# A helical minibinder against an archaeal DNA-binding protein

The starting design is a 71-residue, three-helix minibinder that lays its first two helices across the strands and loops of its target, a DNA-binding protein from Archaea. Every structure and outcome here is computed, not measured in an assay.

Target sequence: MGFEKFGQSGYLSQTKVTPLISYLEKGIVVGTKCKNCGKLYFPPRVDCPDCRKSEVEWVPIDGKAKLVTFTEVYFAPPAFEQSTPYILGLAELDDGLRVFAPISRNIDLKELKPDLELILKAKQAGEGVFYQLEKPG

Starting binder: DEERLKDLVDKARYLLSVYRKTKDPRVIKQAENLSKLFFEYIDPAKDSGYYGPGYRRLAKEMKAVLAEFNQ

A model of the two together, with the target as the first chain:
């Protein structure tokens, strides 16, 4: 499993954690919202660092986002060289959360500009799940 | 999120090790681009509950790694 699927690699230890896996398998990206303070977290957390409590609700994220910046990744540890090159993006969701995710290979590099409209979507690859930034529609 | 930021610092350390072996300036460029993503994420978080000792430590670590490319 490659670091280049960093959010997805972290999800390998999380692939045994329902409900995140169940929602991703259904094509739904989810975060968690603290029941005490209402703060939203993505990637999902089962604890709230602000409240230091563990009461959260799982909420769908529609994935609407705007590109903040991106980088091509060419140099990776030997175990993950097969995943390179790929594009790592930083995007801002409509609620102000910023997320790291791979950018779909279907988007040309020359299209990537600040404020490009993107959508964060759940994806399947083989028997695993991940999320990435794609064109809307 | 602190795990995502730690991973970016670890990636920058990996790139430093590659640079020390190869002296390839493209490695410096990738490290600079990763740090841009890092600070674009962390700078707005300074006004939120996310910004605490962990984020401050990781920001210092990232700056230190980047400075080592010039040594």
């Amino acid at each position: 499993m490659g670091f280049e699927k960093f959010g997805q690699s972290g999800y390998l230890s999380q692939t045994k954690v329902t409900p995140l896996i169940s929602y991703l398998e259904k094509g739904i990206v989810v975060g968690t919202k603290c029941k005490n303070c209402g703060k939203l977290y993505f990637p999902p957390r089962v604890d709230c660092p602000d409240c230091r409590k563990s009461e959260v609700e799982w909420v769908p994220i529609d994935g609407k986002a705007k590109l903040v910046t991106f980088t091509e990744v060419y140099f990776a540890p030997p175990a993950f060289e097969q995943s390179t090159p790929y594009i790592l993006g930083l995007a801002e969701l409509d609620d102000g959360l910023r997320v790291f995710a791979p950018i779909s290979r279907n988007i040309d590099l020359k299209e990537l500009k600040p404020d490009l409209e993107l959508i964060l979507k759940a994806k399947q690859a083989g028997e695993g799940v991940f999320y990435q930034l794609e064109k809307p529609g | 999120d602190e795990e995502r930021l730690k991973d970016l610092v670890d990636k920058a350390r990996y790139l430093l090790s590659v640079y020390r072996k190869t002296k390839d300036p493209r490695v410096i460029k990738q490290a600079e681009n990763l740090s841009k993503l890092f600070f674009e994420y962390i700078d707005p978080a300074k006004d939120s509950g996310y910004y605490g000792p962990g984020y401050r430590r990781l920001a210092k670590e990232m700056k230190a790694v980047l400075a080592e490319f010039n040594q």

Binder residues L5, L8, L37 and Y41 gather around the target's F100, while L15, R26, V27 and Q30 surround the target's F75, on a loop. Each mutant is built on the running best and compared with it, and its substitutions carry forward only if it ranks higher.

## The binding face of helices 1 and 2

In helix 2, R26 rests against target F75, while E40 holds target R98 through a salt bridge and a backbone hydrogen bond. Does R26→V + E40→L loosen the binder's hold? Yes, the predicted hold is reduced, and the mutant cannot be placed reliably. Leucine cannot pair with arginine's charge, a plausible cost, though either substitution could be responsible.

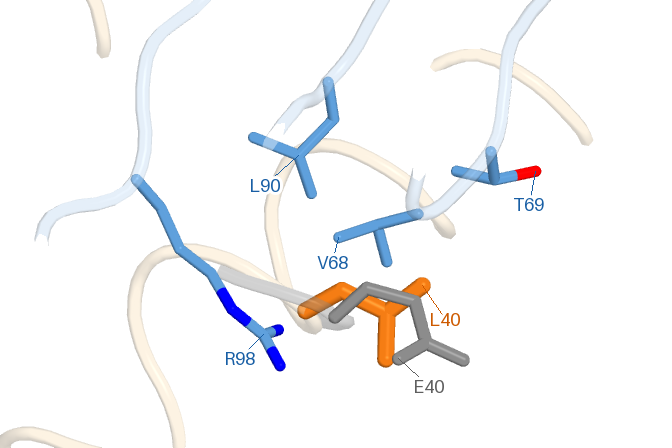
E40→L near target V68, T69, L90 and R98, with the old side chain gray, the new one orange and target residues blue. In every panel, a dashed line is a polar contact in that particular model; the description keeps to bonds found in a majority of the models.

The binder's Y14 lies against target A76 and P77 and hydrogen-bonds to the A76 backbone, while its Y41 contacts target L90, R98 and F100. Is the interaction likely to be reinforced by Y14→A + Y41→F? No, it is predicted to be undermined, with no clear binding arrangement. Losing the ring at 14 is the larger chemical change, but the missing hydroxyl at 41 may also count.

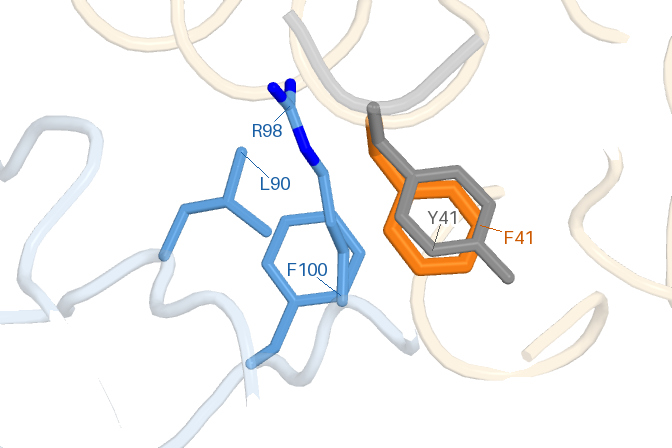
Y41→F beside target L90, R98 and F100.

Take Y14 alone, on target A76 and P77. Does Y14→I improve binding? No, predicted binding is far worse, and the docking is uncertain. Isoleucine offers neither a flat ring nor a hydroxyl. Since the alanine-containing mutant suffers less, isoleucine's branched shape may be a further liability.

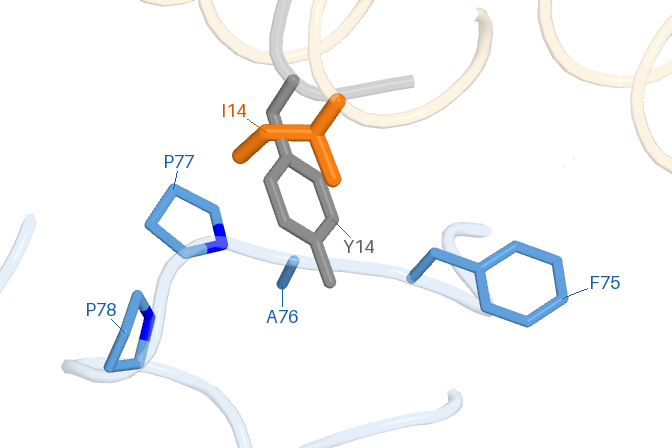
Y14→I beside target F75, A76, P77 and P78.

In helix 1, L8 leans on target F100. Is L8→Y worth synthesizing for tighter binding? No, it is expected to bind worse. There is no dependable complex to inspect, but tyrosine may be too bulky or polar for this hydrophobic spot.

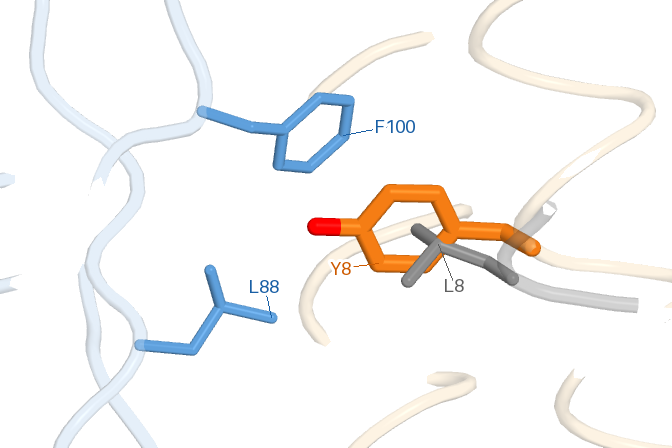
L8→Y near target L88 and F100.

D7 in helix 1 contacts target F6, and L34 in helix 2 grazes target T71 and L88. Would D7→V + L34→V bind less well than the running best? Yes, far less well in the prediction, which finds no convincing placement. Valine is a poor helix former and might unsettle either helix, although the two effects cannot be separated.

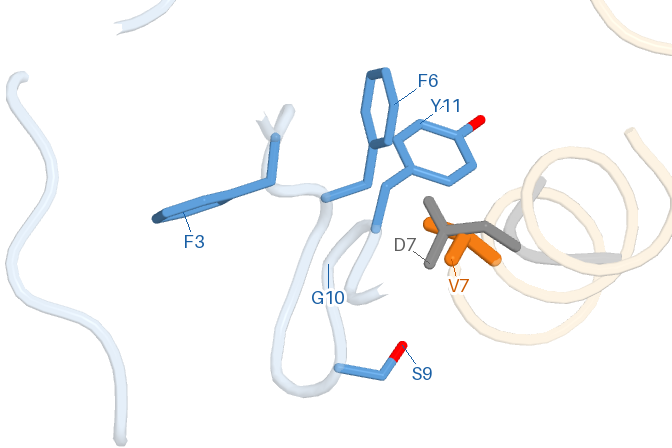
D7→V near target F3, F6 and Y11.

## The periphery and the target's F75 loop

L66 sits in helix 3 and has no lasting contact with the target. Does L66→M weaken binding? No, it strengthens predicted binding, and this mutant becomes the running best. Methionine makes no consistent contact either, so the interface does not explain the gain.

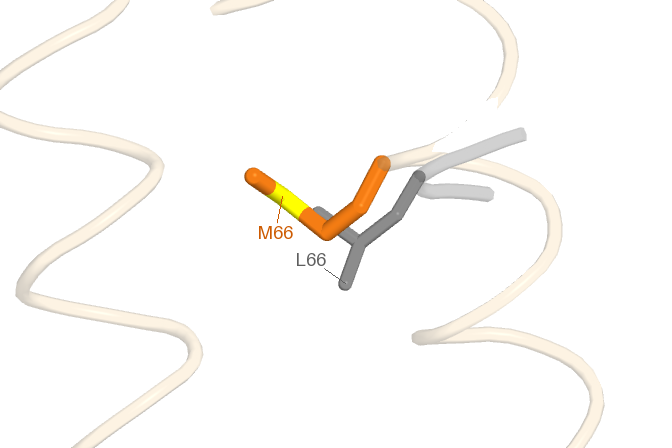
L66→M, with no target residue close enough to be drawn.

Q30, in helix 2, touches target V73 and F75 and hydrogen-bonds to the backbone of target Y74 and F75. Does Q30→W reduce the binder's grip? Yes, the computed grip falls sharply, and no trustworthy arrangement emerges. Glutamine's amide can both donate and accept hydrogen bonds, a match to exposed backbone that a bulky indole probably cannot reproduce.

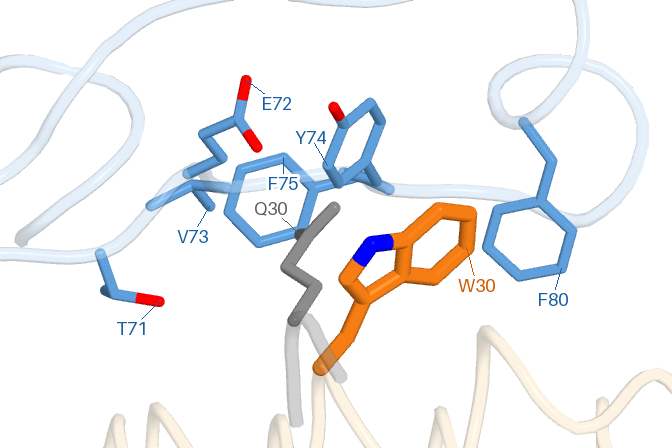
Q30→W beside target V73, Y74 and F75.

At the binder's N-terminus, D1 only brushes target P43. Is D1→Q likely to reinforce the interaction? No, the modelled interaction is undermined, and the binder's position becomes unclear. So faint a contact explains little, though the negative charge may help near the target's basic residues.

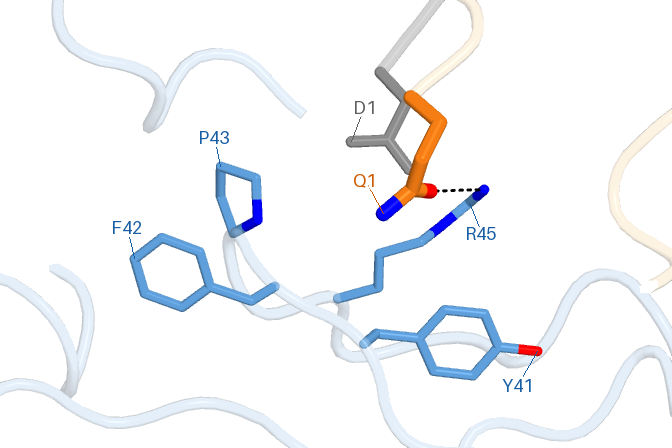
D1→Q near target Y41, F42, P43 and R45.

Return to Y14, whose hydrogen bond reaches the backbone of target A76. Does Y14→F improve binding? No, it makes predicted binding worse. The new ring lies against target F75, A76 and P77, but the hydrogen bond is gone, suggesting that tyrosine's hydroxyl contributes in its own right.

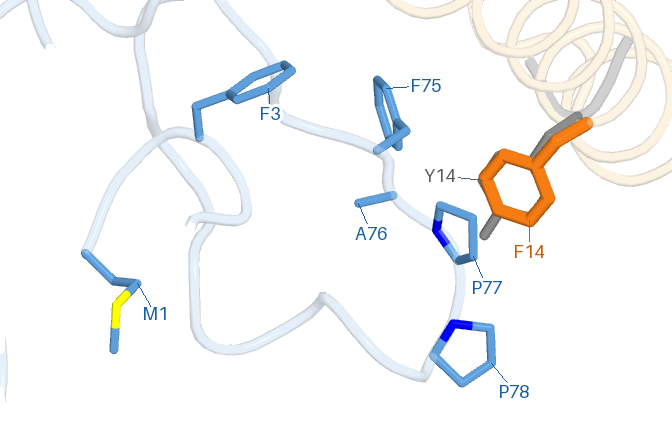
Y14→F beside target F75, A76 and P77.

P44, in helix 2, sits against target R98. Would P44→E be worth making for a tighter complex? No, it is predicted to bind worse. Glutamate keeps the contact and adds a salt bridge to R98, but binder N33 loses touch with target T71. Perhaps the helix shifts, costing more than the charge pair returns.

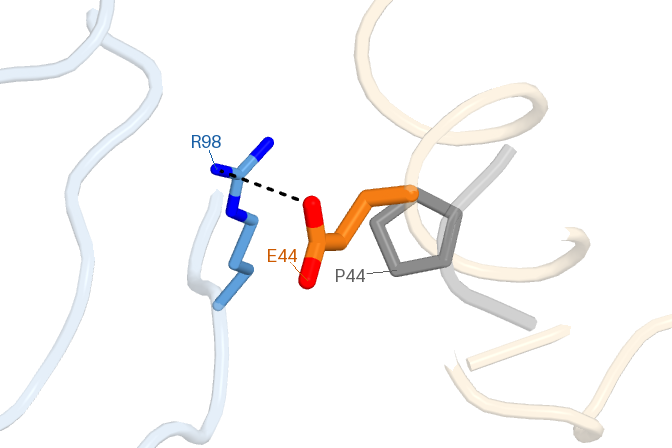
P44→E beside target R98.

## The target's N-terminus and central strands

K11, in helix 1, makes only glancing contact with target K5. Would K11→F bind less well than the running best? No, it is predicted to bind far better, and it joins L66→M in the running best. F11 settles against target F3, while binder E3 gains a salt bridge with target K5 and binder D7 reaches target G2. The likely benefit is ring-to-ring packing, perhaps with relief of repulsion between the lysines.

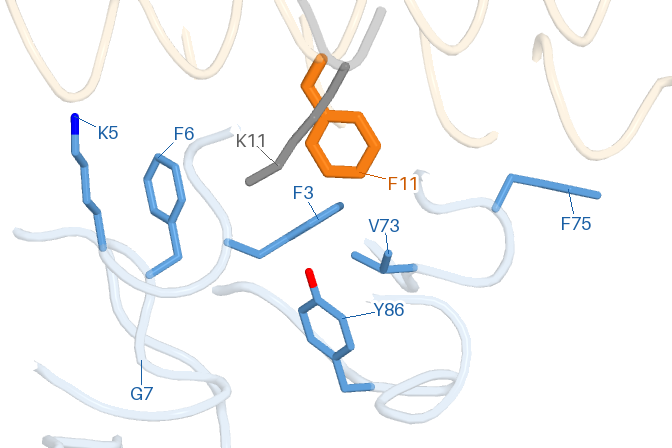
K11→F among target F3, K5, F6 and V73.

E40 now touches target V68 and T69, besides its salt bridge and backbone hydrogen bond with target R98. Does E40→A weaken binding? Yes, in the prediction it does. Only the backbone bond survives, so the side chain's charge and reach appear useful, consistent with the earlier mutant carrying leucine here.

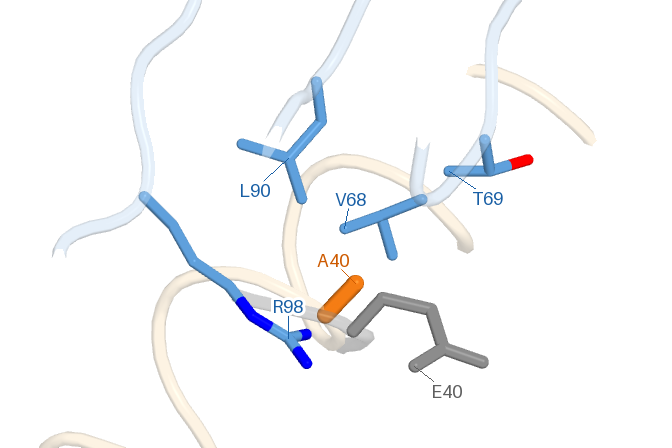
E40→A near target V68, T69 and R98.

D7 now contacts target G2 and F6 and pairs with target K5, while F11 rests on target F3. Does D7→I + F11→I reduce the hold on the target? Yes, the predicted hold is greatly reduced. I7 meets target F6 and F80, and I11 meets target F3 and P77. However, both D7's and E3's salt bridges to target K5 vanish, and binder L37 leaves target F70 and T71. The branched side chains may seat the binder differently, though neither can be blamed alone.

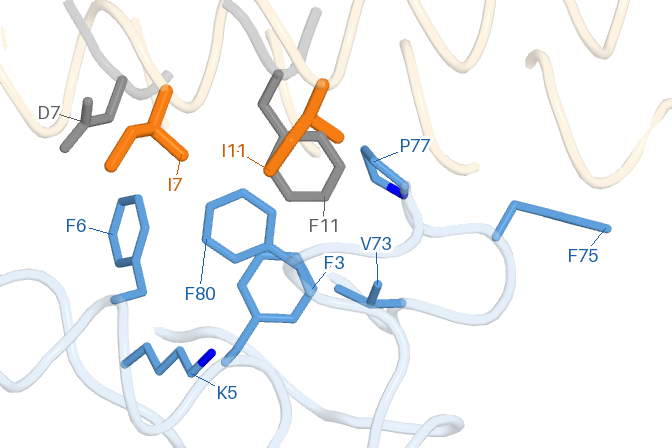
D7→I + F11→I near target F3, K5, F6, P77 and F80.

## The two ends of the interface

R4, in helix 1, lies against target K5, F6, P43 and F100 and hydrogen-bonds to target Y131, while Q30 bonds to the backbone of target Y74 and F75. Is the interaction likely to be reinforced by R4→E + Q30→V? No, it is predicted to be severely undermined. E4 gives up target F6 and Y131, and V30 retains only packing against target F75. Binder E3 loses its salt bridge, although binder N33 gains a hydrogen bond to target T71. Given the tryptophan result, the missing amide at 30 is a reasonable suspect.

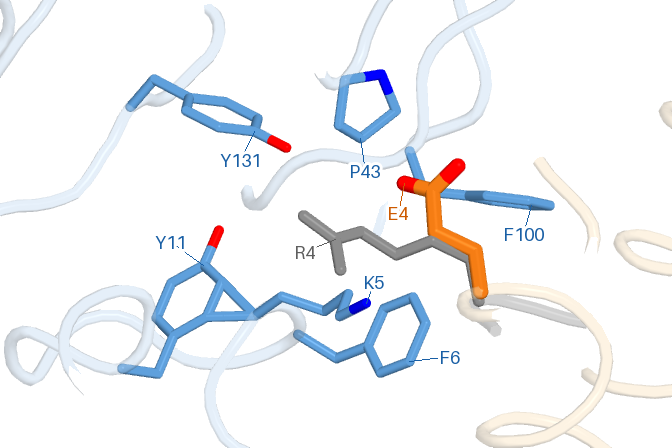
R4→E among target K5, F6, P43, F100 and Y131.

One helical turn from Q30 and its bonds to the target's backbone, L34 skims target T71 and L88. Does Q30→S + L34→F improve binding? No, computed binding is far worse, without a credible docked position. Serine is probably too short to replace glutamine, and phenylalanine may add crowding.

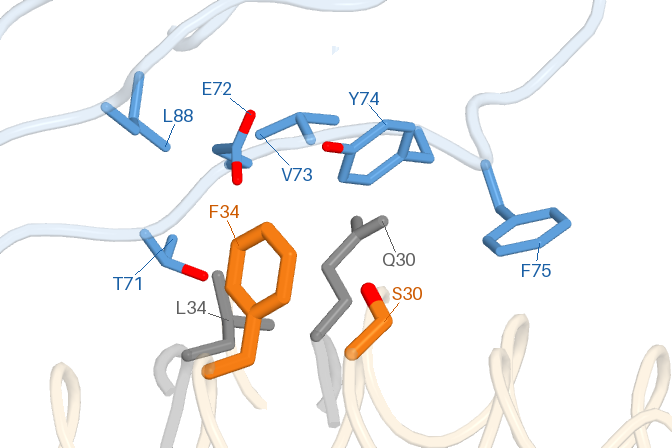
Q30→S + L34→F near target T71, V73, Y74, F75 and L88.

V27, in helix 2, contacts target F75. The loop residue Y50, initially against target Y41, has no stable partner in the running best. Is V27→L + Y50→F worth synthesizing? No, it is expected to bind worse. L27 still meets target F75, F50 stays unengaged, and binder E3 loses its bridge to target K5. The local contacts offer no clear explanation.

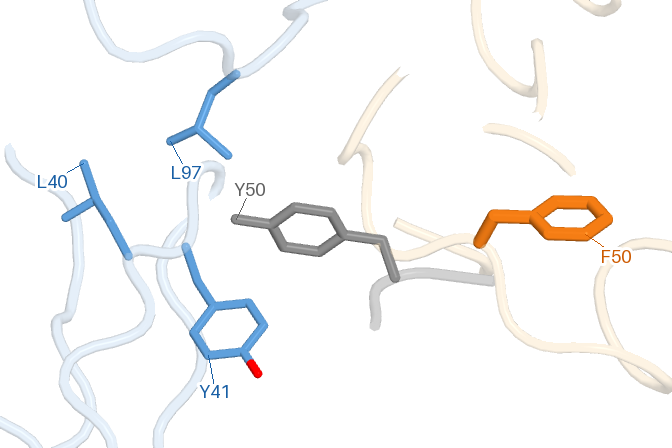
Y50→F near target L40, Y41 and L97.

R4 still contacts target K5, F6, P43, F100 and Y131, whereas P44 now scarcely reaches target R98. Would R4→E + P44→G bind less well than the running best? No, it is predicted to bind better, and both substitutions carry forward. E4 keeps arginine's packing partners but lacks the Y131 hydrogen bond, and G44 only grazes target R98. Binder G49 gains a backbone hydrogen bond to target K39, and Y50 settles on target K39 and L97, while L37 loses target T71. Glycine may free the following loop to approach, and glutamate may suit the nearby target K5, but neither is tested alone.

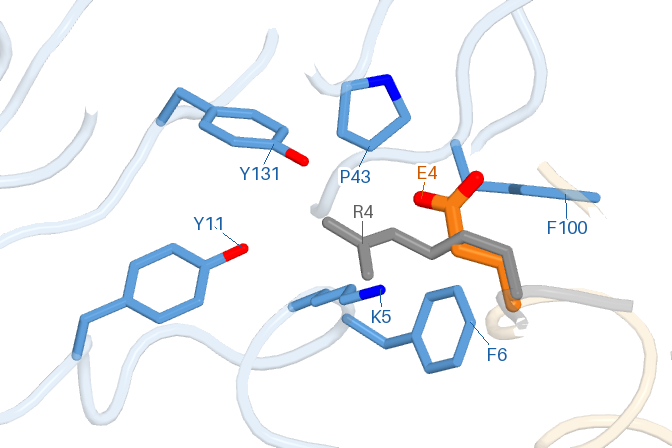
R4→E among target K5, F6, P43, F100 and Y131.

## The first turn of helix 1

E3 forms a salt bridge with target K5, and E4 touches target K5, F6, P43 and F100. Does E3→D + E4→W weaken binding? Yes, modelled binding is weaker. The shorter D3 hardly reaches target K5. W4 trades target F6 for L88 and hydrogen-bonds to target Y131, while binder Y50 loses target L97. Tryptophan's bulk may disturb the fit, although aspartate could contribute.

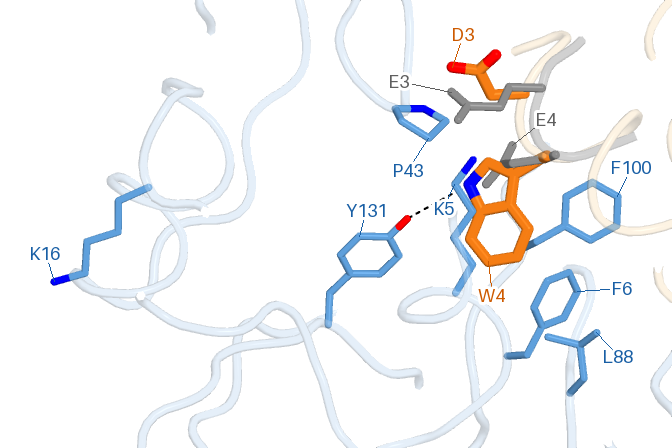
E3→D + E4→W near target K5, F6, L88, F100 and Y131.

Consider E3 by itself, paired with target K5. Does E3→Y reduce the binder's hold? No, the predicted hold is about the same, and the running best stays. Tyrosine finds no lasting partner, which suggests that this salt bridge is dispensable and that its loss does not explain the earlier setbacks.

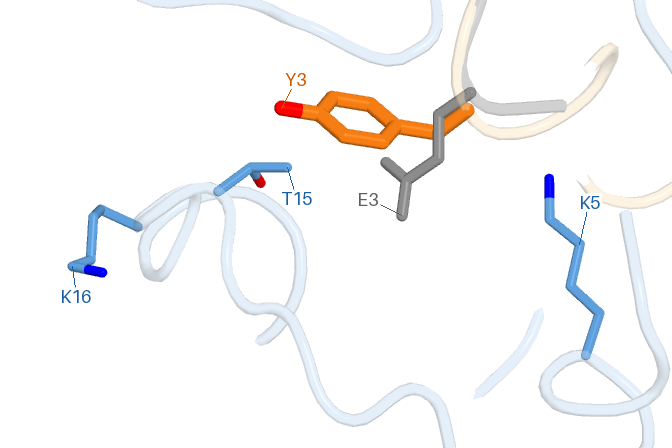
E3→Y near target K5, T15 and K16.

## The whole interface

The best design overall carries R4→E + K11→F + P44→G + L66→M. It is predicted to bind far better than the start, with a confidently modelled interface.

Final binder: DEEELKDLVDFARYLLSVYRKTKDPRVIKQAENLSKLFFEYIDGAKDSGYYGPGYRRLAKEMKAVMAEFNQ

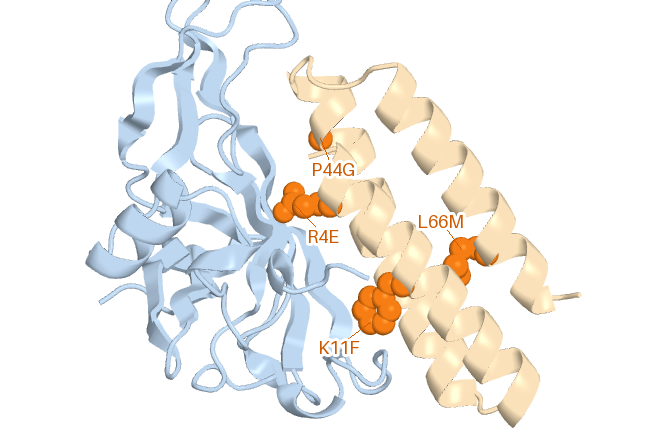
The final complex, with the target pale blue, the binder pale orange and side chains that differ from the start as orange spheres.

What does this target want from a binder? The predictions favor a hydrophobic center, with binder L5, L8, L37 and Y41 around target F100, and a phenylalanine at 11 against target F3, V73, A76 and P77. They favor precise polar groups alongside it: tyrosine at 14 and glutamine at 30 for the backbone of the target's F75 loop, and glutamate at 40 for target R98. Aspartate at 1, which pairs with target K5 in the final complex, is preferred to glutamine. Glutamate at 4 and glycine at 44 are favored as a pair, methionine at 66 helps for unclear reasons, and position 3 tolerates tyrosine.

The predictions disfavor tyrosine at 8, glutamate at 44 and every tested replacement at 14, 30 or 40. Mutants placing valine or isoleucine in helix 1 also fare badly, though mostly with two substitutions at once. An added salt bridge or hydrogen bond does not by itself secure better predicted binding, so judge each by what happens across the rest of the interface.